# Nanobody substitutions against a fungal ACB domain

The target is an ACB domain-containing protein from Dothideomycetes.

Target sequence: MAPSAEFTKAADDSKKLKQKPNNDELLELYALYKIGNGEDISKVSKPGMFDLTGKAKYNAWQKEVEAGTSAADAQKKYVAKVKELQSKYGSN

Starting nanobody, numbered sequentially along the chain: QVQLVETGGGLVQAGGSLRLSCAASGNNVSDYIIGWYRQAPGKQRELVAAIYSPEFIGYADSVQGRFTISRDNAKNAVYLQMNSLTPEDTAVYFCNAVEVFRYGPSPPSTYWGQGTQVTVSS

Computed backbone of the complex, before any changes:
């Protein structure tokens, strides 16, 4: 799935917030980004039980896959989430 | 930065219960993955329970069904309810906070509390 211009811009904008989003917000962006780029979770090894950061990332990604989110929908949701975060935290 | 303080440890009879608290200051617990680890004398520190997100919690096999981790964002705390304790649960328990993502120039950080002793007598 080729990324839209809006998706590409949102990915850049997500790095320019005046305050760091919390972990739950960043995990949501991560999951939508993986799906929006067409990455296939079935081709990724499950992280070990002691890899806390890997577990968090994998769990967030899998939840969004199980919700049935398409790559196109994930790109739209990602753009919307970044705009929400810009309103909440401000932009540089 | 986040500072973590564990409380709730103590001496308890086998079969008993304790509730550990991990109080955070500086930053919010929702900024991190929070884990509970324990270390018995002469043993390596081991992960006991972690809260990865509001919807995903993990437990070590040895505590599954007996221990429950929870997070209270309003009180800025994470708890470990420990039931059906046995002498094998005797250890110093540590709470841990891990940043998942780099944001800005600094690498993700890991923070530890000082630990709280749990002693389970037979």
């Amino acid at each position: 799935m080729a990324p839209s211009a809006e998706f590409t811009k949102a990915a850049d904008d997500s790095k320019k917030l005046k305050q760091k989003p919390n972990n739950d917000e960043l995990l949501e962006l991560y999951a939508l980004y993986k799906i929006g780029n067409g990455e296939d979770i079935s081709k990724v090894s499950k992280p070990g039980m002691f890899d806390l950061t890997g577990k968090a990332k994998y769990n967030a990604w899998q939840k969004e896959v199980e919700a049935g989110t398409s790559a196109a929908d994930a790109q739209k949701k990602y753009v919307a989430k970044v705009k929400e975060l810009q309103s909440k935290y401000g932009s540089n | 930065q986040v500072q973590l303080v564990e409380t709730g440890g103590g001496l308890v009879q086998a079969g008993g219960s304790l509730r550990l608290s991990c109080a955070a200051s500086g930053n919010n617990v929702s900024d991190y993955i929070i884990g509970w680890y324990r270390q018995a004398p002469g043993k390596q520190r081991e992960l006991v329970a972690a809260i990865y997100s509001p919807e995903f919690i993990g437990y070590a096999d040895s505590v599954q069904g007996r221990f429950t981790i929870s997070r209270d964002n309003a009180k800025n705390a994470v708890y470990l309810q420990m039931n059906s304790l046995t002498p094998e649960d005797t250890a110093v328990y540590f709470c841990n906070a891990v940043e998942v993502f780099r944001y800005g120039p600094s690498p993700p950080s890991t923070y530890w509390g000082q630990g709280t002793q749990v002693t389970v007598s037979s």

All structures and binding outcomes here are computational predictions, and none has been measured.

## CDR3 and the nearby CDR1 and CDR2 surface

The first step makes V98R+Y103F in CDR3, and predicted affinity rises. Y103 hydrogen-bonds to the backbone of target S14 and L17, whereas F103, lacking the hydroxyl, simply rests against the target loop at K20 and P21. V98 grazes target L52 and T53, but R98 finds no lasting partner. The pose shifts, bringing binder A50 against target F50 and binder F56 against target K55 and A56. This reseating may outweigh the lost hydrogen bonds, though neither substitution can be credited alone. The design becomes the template, the best so far, on which further substitutions are made.

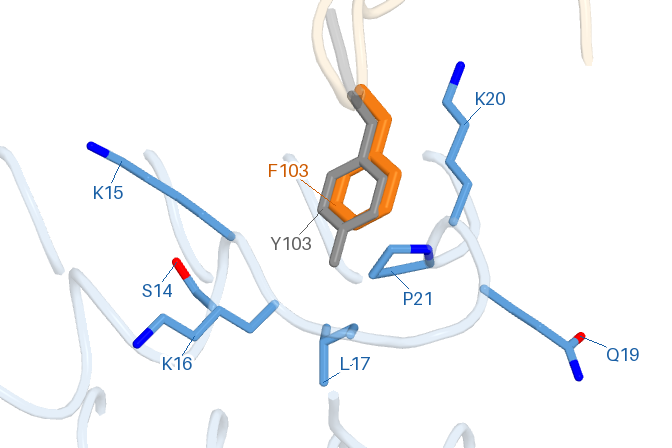
Y103F beside target S14, L17, K20 and P21, with the old side chain gray, the new one orange and target residues blue. Only one of the repeated predictions is pictured each time, with dashes for its possible hydrogen bonds; the description keeps to bonds found in a majority of the models.

With V100M+G104R, also in CDR3, predicted affinity holds about level. The longer M100 keeps valine's contacts with target N23 and T53 and reaches L27 and A56, but loses a backbone hydrogen bond to T53. R104 bonds to the backbone of target L17, where glycine had no stable contact. The template stays as it is.

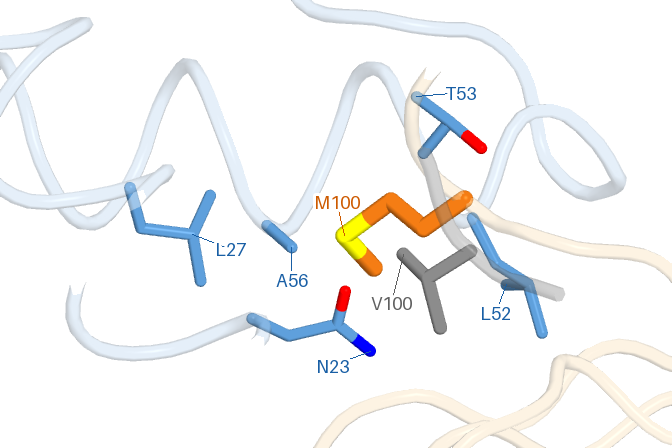
V100M among target N23, L27, T53 and A56.

I33M+Y59T, in CDR1 and CDR2, is predicted to weaken binding greatly and is dropped. Residue 33 still lies against target L52, and residue 59 still only brushes target M49 and F50. The losses appear in CDR3, where V100 leaves target N23 and F101 leaves T53. One or both substitutions may disturb how the loops sit.

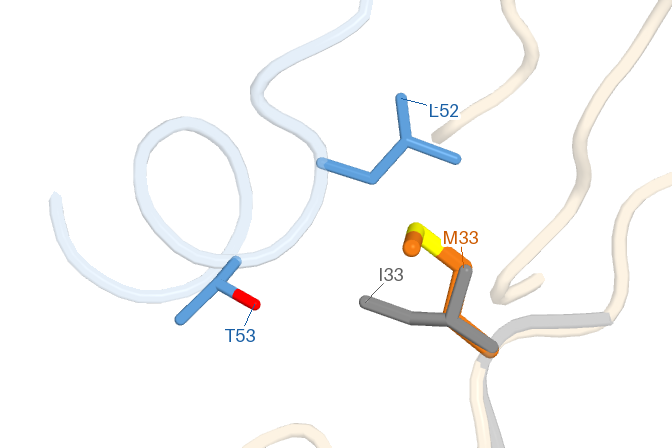
I33M next to target L52 and T53.

When G104R is made alone, predicted affinity falls, so it is not kept. Arginine again bonds to the backbone of target L17, and the contacts do not explain the decline. Possibly a positive charge is unwelcome beside this lysine-rich loop, or CDR3 needs glycine's flexibility. Since V100M+G104R was neutral, M100 may have offset the cost.

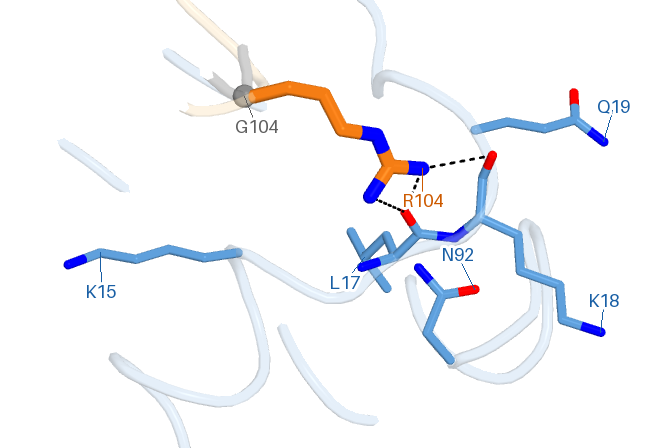
G104R near target K15, L17, K18 and Q19.

## The target's helices, met by CDR2 and CDR3

F56L+E99G leaves the modelled interface about as good as before, and the template is unchanged. In CDR2, L56 keeps the ring's contacts with target K55 and A56 but no longer reaches N59. In CDR3, G99 gives up the salt bridge to target K20, while binder Y52 gains a hydrogen bond to target N23. Either the salt bridge matters little or the other changes make up for it.

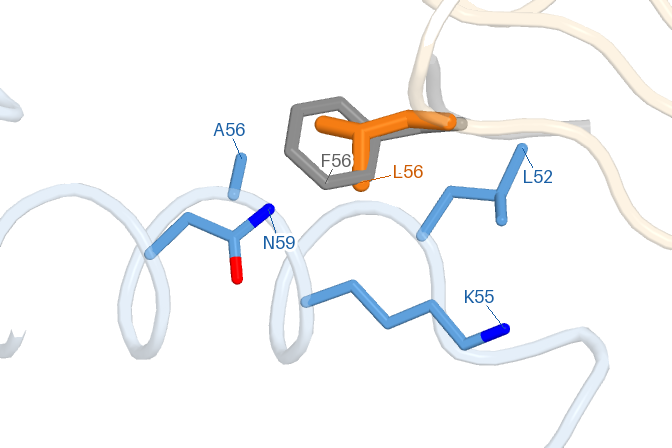
F56L against target L52, K55, A56 and N59.

The modelled interface deteriorates sharply with G58P+F101Y, which is discarded. In the template, G58 of CDR2 skims target M49, F50 and L52. F101 of CDR3 nestles among target N23, L26, L27, T53 and K57, with a backbone hydrogen bond to K20. The variant cannot be placed reliably on the target. Proline could distort CDR2, or the added hydroxyl could fit poorly near the leucines, and this step cannot separate the two.

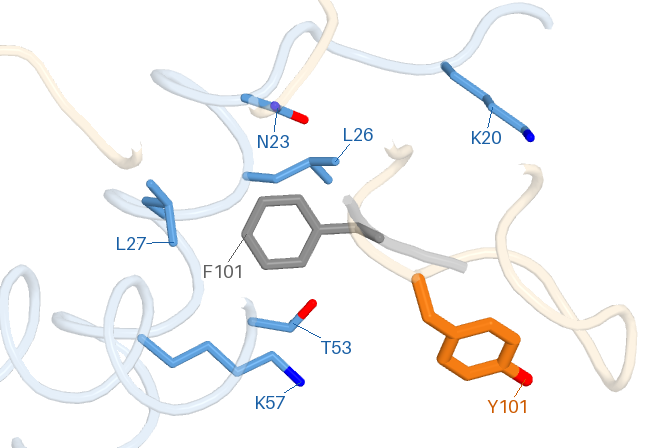
F101Y at the site formed by target K20, N23, L26, L27, T53 and K57.

F56I on its own is predicted to strengthen binding. Isoleucine retains target K55 and A56 and trades the phenylalanine's contact with N59 for one with L52. A compact side chain that branches near the backbone seems to suit this helix face better than a ring, perhaps because it settles against the nonpolar L52. I56 joins the template.

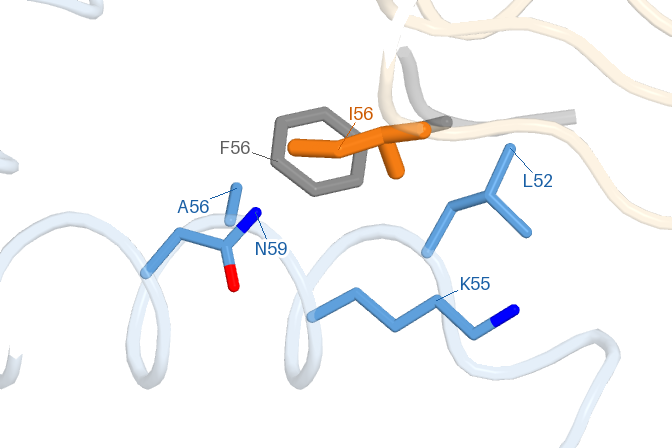
F56I beside target L52, K55, A56 and N59.

Predicted affinity falls steeply with F101S, and the template keeps its phenylalanine. No dependable pose emerges for the variant. Serine is small and polar, so it could hardly replace the ring against target L26, L27 and the hydrocarbon stem of K57. This single substitution points to residue 101 as a hydrophobic anchor.

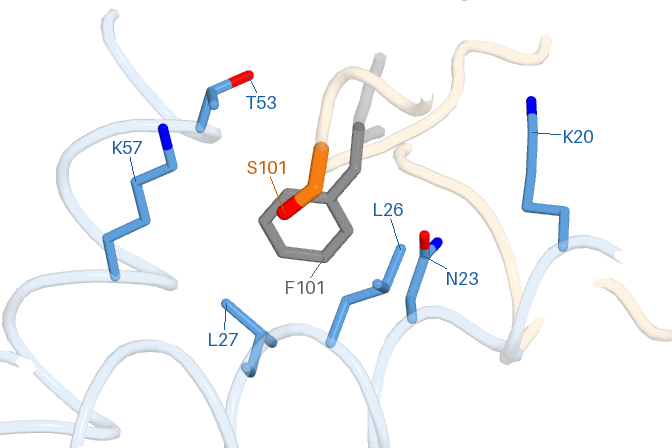
F101S with target K20, N23, L26, L27, T53 and K57.

S30H+F101Y is also predicted to weaken binding severely and is set aside. Y101 keeps the backbone bond to target K20 and touches L26, L27 and K57, but loses N23 and T53. In CDR1, H30 lacks even serine's faint contact with target N23. Both designs containing Y101 fare badly, which casts suspicion on the hydroxyl, although tyrosine is never tested alone.

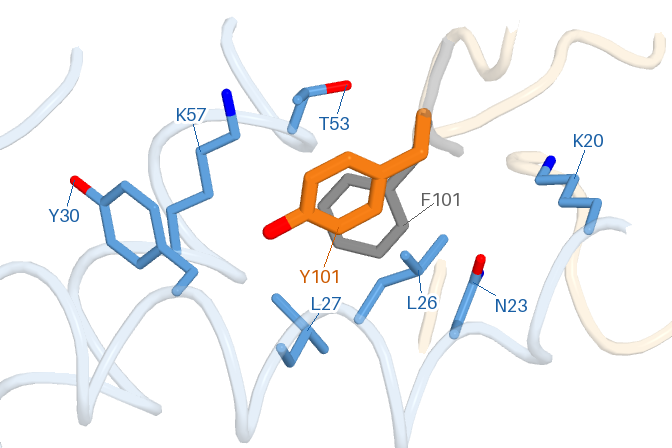
F101Y near target K20, L26, L27, Y30 and K57.

## CDR2 and the target stretch from M49 to N59

With Y59D in CDR2, the modelled interface deteriorates badly, so the tyrosine stays. Y59 only brushes target M49 and F50, and aspartate makes no lasting contact. Yet the pose shifts, separating binder A50 from target F50 and binder I56 from target L52 and K55. Together with the earlier result for I33M+Y59T, this suggests that the ring helps position CDR2 despite touching the target so lightly.

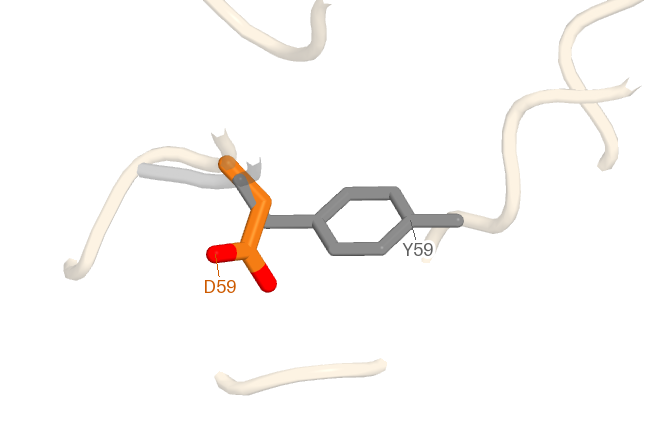
Y59D, with the old binder laid onto the new pose and no target residue close enough to be drawn.

A50S+Y52W brings a large fall in predicted affinity and is not adopted. Binder A50 sits against target F50, which the more polar serine merely grazes. The bulkier W52 keeps tyrosine's contact with target L52 but exchanges A56 for N23, and binder F101 loses target T53. Added polarity, added bulk or both may spoil a close fit.

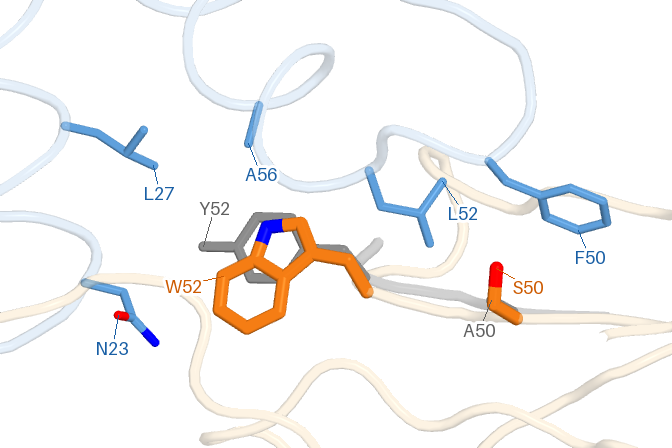
A50S+Y52W with target N23, F50, L52 and A56.

Y52A+I56W is likewise predicted to weaken binding greatly and is dropped. A52 gives up the ring's contacts with target L52 and A56, leaving a backbone hydrogen bond to N23. W56 reaches target N59 at the expense of L52, resembling the earlier phenylalanine. The pose moves, and binder L47, A50 and A60 all lose target F50. Moving bulk from one position to the other apparently fails to preserve the fit.

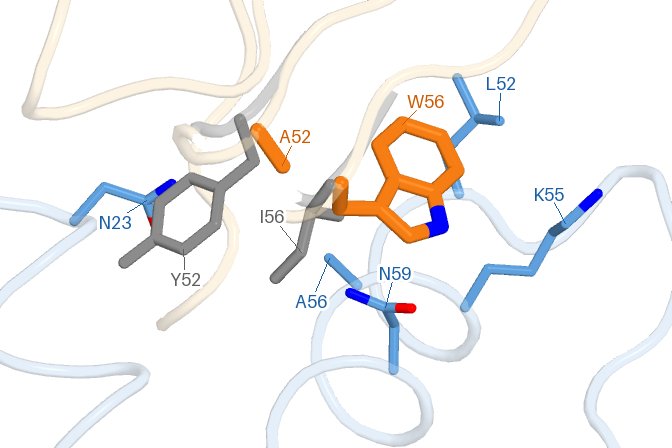
Y52A+I56W near target N23, L52, K55, A56 and N59, with the old binder laid onto the new pose.

Predicted affinity is essentially unchanged by S30A+I57F, and the template stands. A30 loses serine's slight touch on target N23. Binder I57 only skims target M49 and K55, while F57 forms a backbone hydrogen bond to K55, an interaction that needs no aromatic ring.

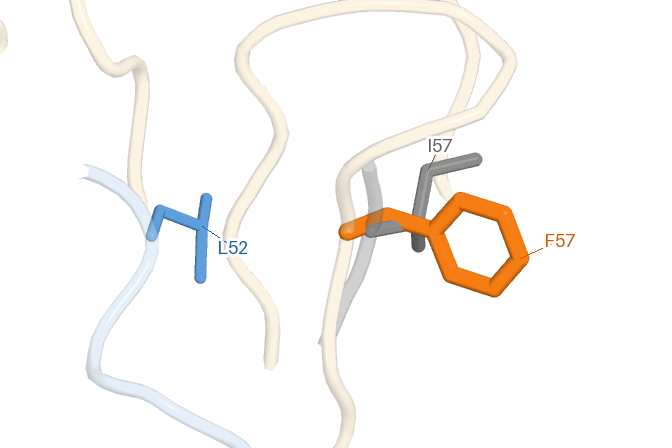
I57F with target L52.

I57T, too, makes little difference to predicted binding and is not carried forward. Threonine forms the same backbone bond to target K55. Since aliphatic, aromatic and small polar residues fare similarly at binder position 57, its side chain probably contributes little.

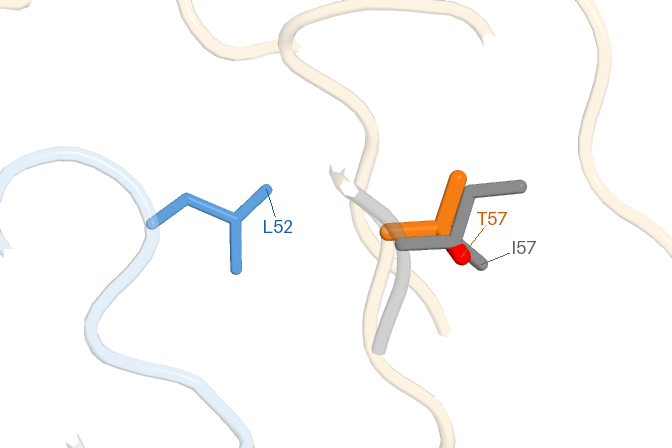
I57T with target L52.

## Around target N23 and its neighbouring loop and helices

With I33M+F103R, the modelled interface deteriorates greatly, and the pair is discarded. F103 lies along target Q19, K20 and P21. R103 bonds to the backbone of P21 but puts its positive charge close to K20, where repulsion is plausible. M33 keeps target L52 and loses T53. Because I33M appeared in an earlier poor design, the arginine cannot take all the blame.

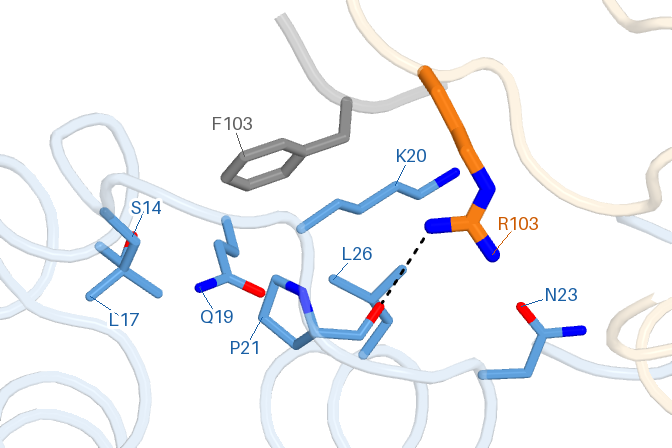
F103R beside target Q19, K20 and P21.

D31E+V100M raises predicted affinity. In CDR1, D31 offers only a backbone hydrogen bond to target N23. The longer E31 keeps it, adds a bond to N23's own backbone and rests against N22 and N23. M100 adds target A56 to valine's contacts, this time retaining the backbone bond to T53. Binder Y52 also gains a hydrogen bond to N23, while a few contacts elsewhere lapse. Extra reach at both positions may help, though neither is tested alone. This design becomes the template.

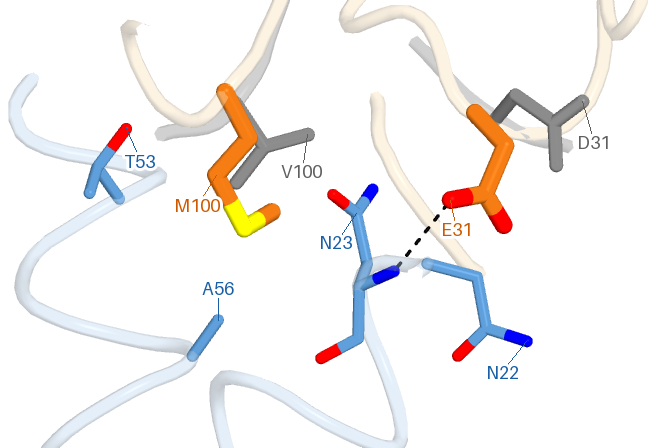
D31E+V100M with target N22, N23, T53 and A56.

Predicted affinity drops a long way with I51M+Y52L in CDR2, so neither substitution is kept. Residue 51 hardly touches target L52 in either form. Leucine at binder position 52 contacts target L52 but gives up tyrosine's packing and hydrogen bond with N23. Binder I57 also loses its backbone bond to target K55. Every replacement of Y52 has fared badly, though always with a second substitution, so a need for tyrosine is likely but unproven.

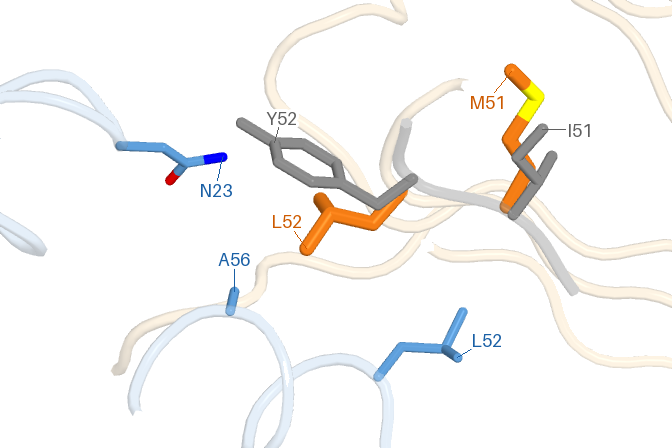
I51M+Y52L near target N23, L52 and A56.

F101L leaves predicted affinity about where it was, and the template is retained. Leucine reproduces the ring's contacts with target N23, L26, L27 and K57, along with the backbone bond to K20. Set against the serine and tyrosine designs, this suggests that the site needs nonpolar bulk, which need not be aromatic.

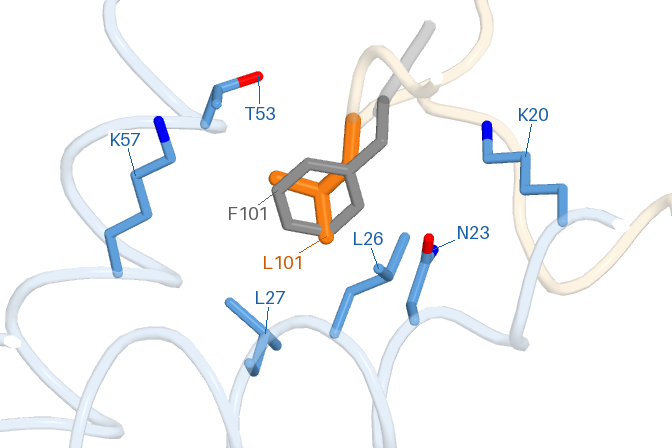
F101L among target K20, N23, L26, L27 and K57.

With I56V, the modelled interface neither improves nor deteriorates appreciably, and isoleucine stays. The shorter valine loses target K55 but keeps L52 and A56, consistent with a compact, branched side chain against those two residues being enough.

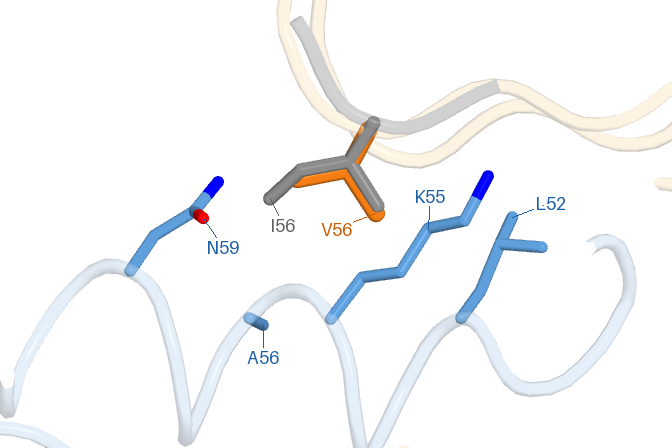
I56V beside target L52, K55 and A56.

## What the target wants from a binder

The best design overall carries D31E+F56I+V98R+V100M+Y103F. Its predicted binding is far stronger than that of the starting nanobody, and its interface is modelled with confidence.

Final sequence: QVQLVETGGGLVQAGGSLRLSCAASGNNVSEYIIGWYRQAPGKQRELVAAIYSPEIIGYADSVQGRFTISRDNAKNAVYLQMNSLTPEDTAVYFCNAREMFRFGPSPPSTYWGQGTQVTVSS

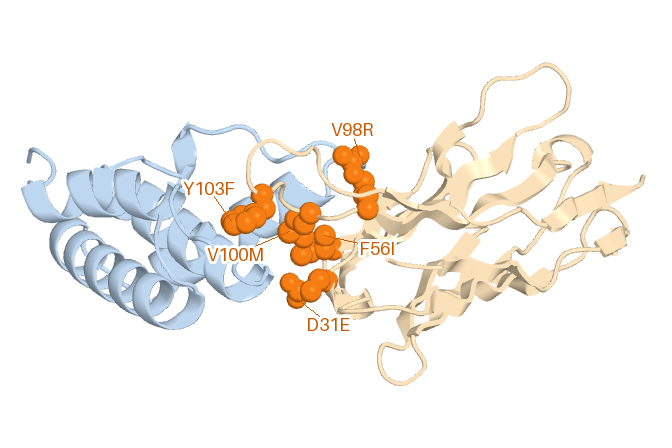
The whole final complex, with the target pale blue, the binder pale orange and side chains that differ from the start as orange spheres.

The predictions favor a nonpolar anchor, phenylalanine or leucine, at binder position 101 against target L26, L27 and K57. They favor isoleucine or valine at binder position 56 against target L52 and A56. Around target N23, the preferred combination is binder E31 and Y52 for hydrogen bonding and M100 for packing that extends to target T53 and A56.

Binder F103 lies along the target's K18 to K20 loop, and binder E99 pairs with K20, though that salt bridge may be dispensable. R98 accompanies F103 without a demonstrated role of its own. Binder I33, A50 and Y59 are best left in place near target F50 and L52, while position 57 tolerates varied side chains.

The predictions argue against serine at binder position 101, aspartate at 59 and arginine at 104. With less certainty, because these were tested only in pairs, they also disfavor tyrosine at 101, arginine at 103, methionine at 33, tryptophan at 56, proline at 58 and replacing Y52. On this target, close nonpolar packing that preserves the seating of CDR2 and CDR3 appears to be a better guide than an added hydrogen bond alone.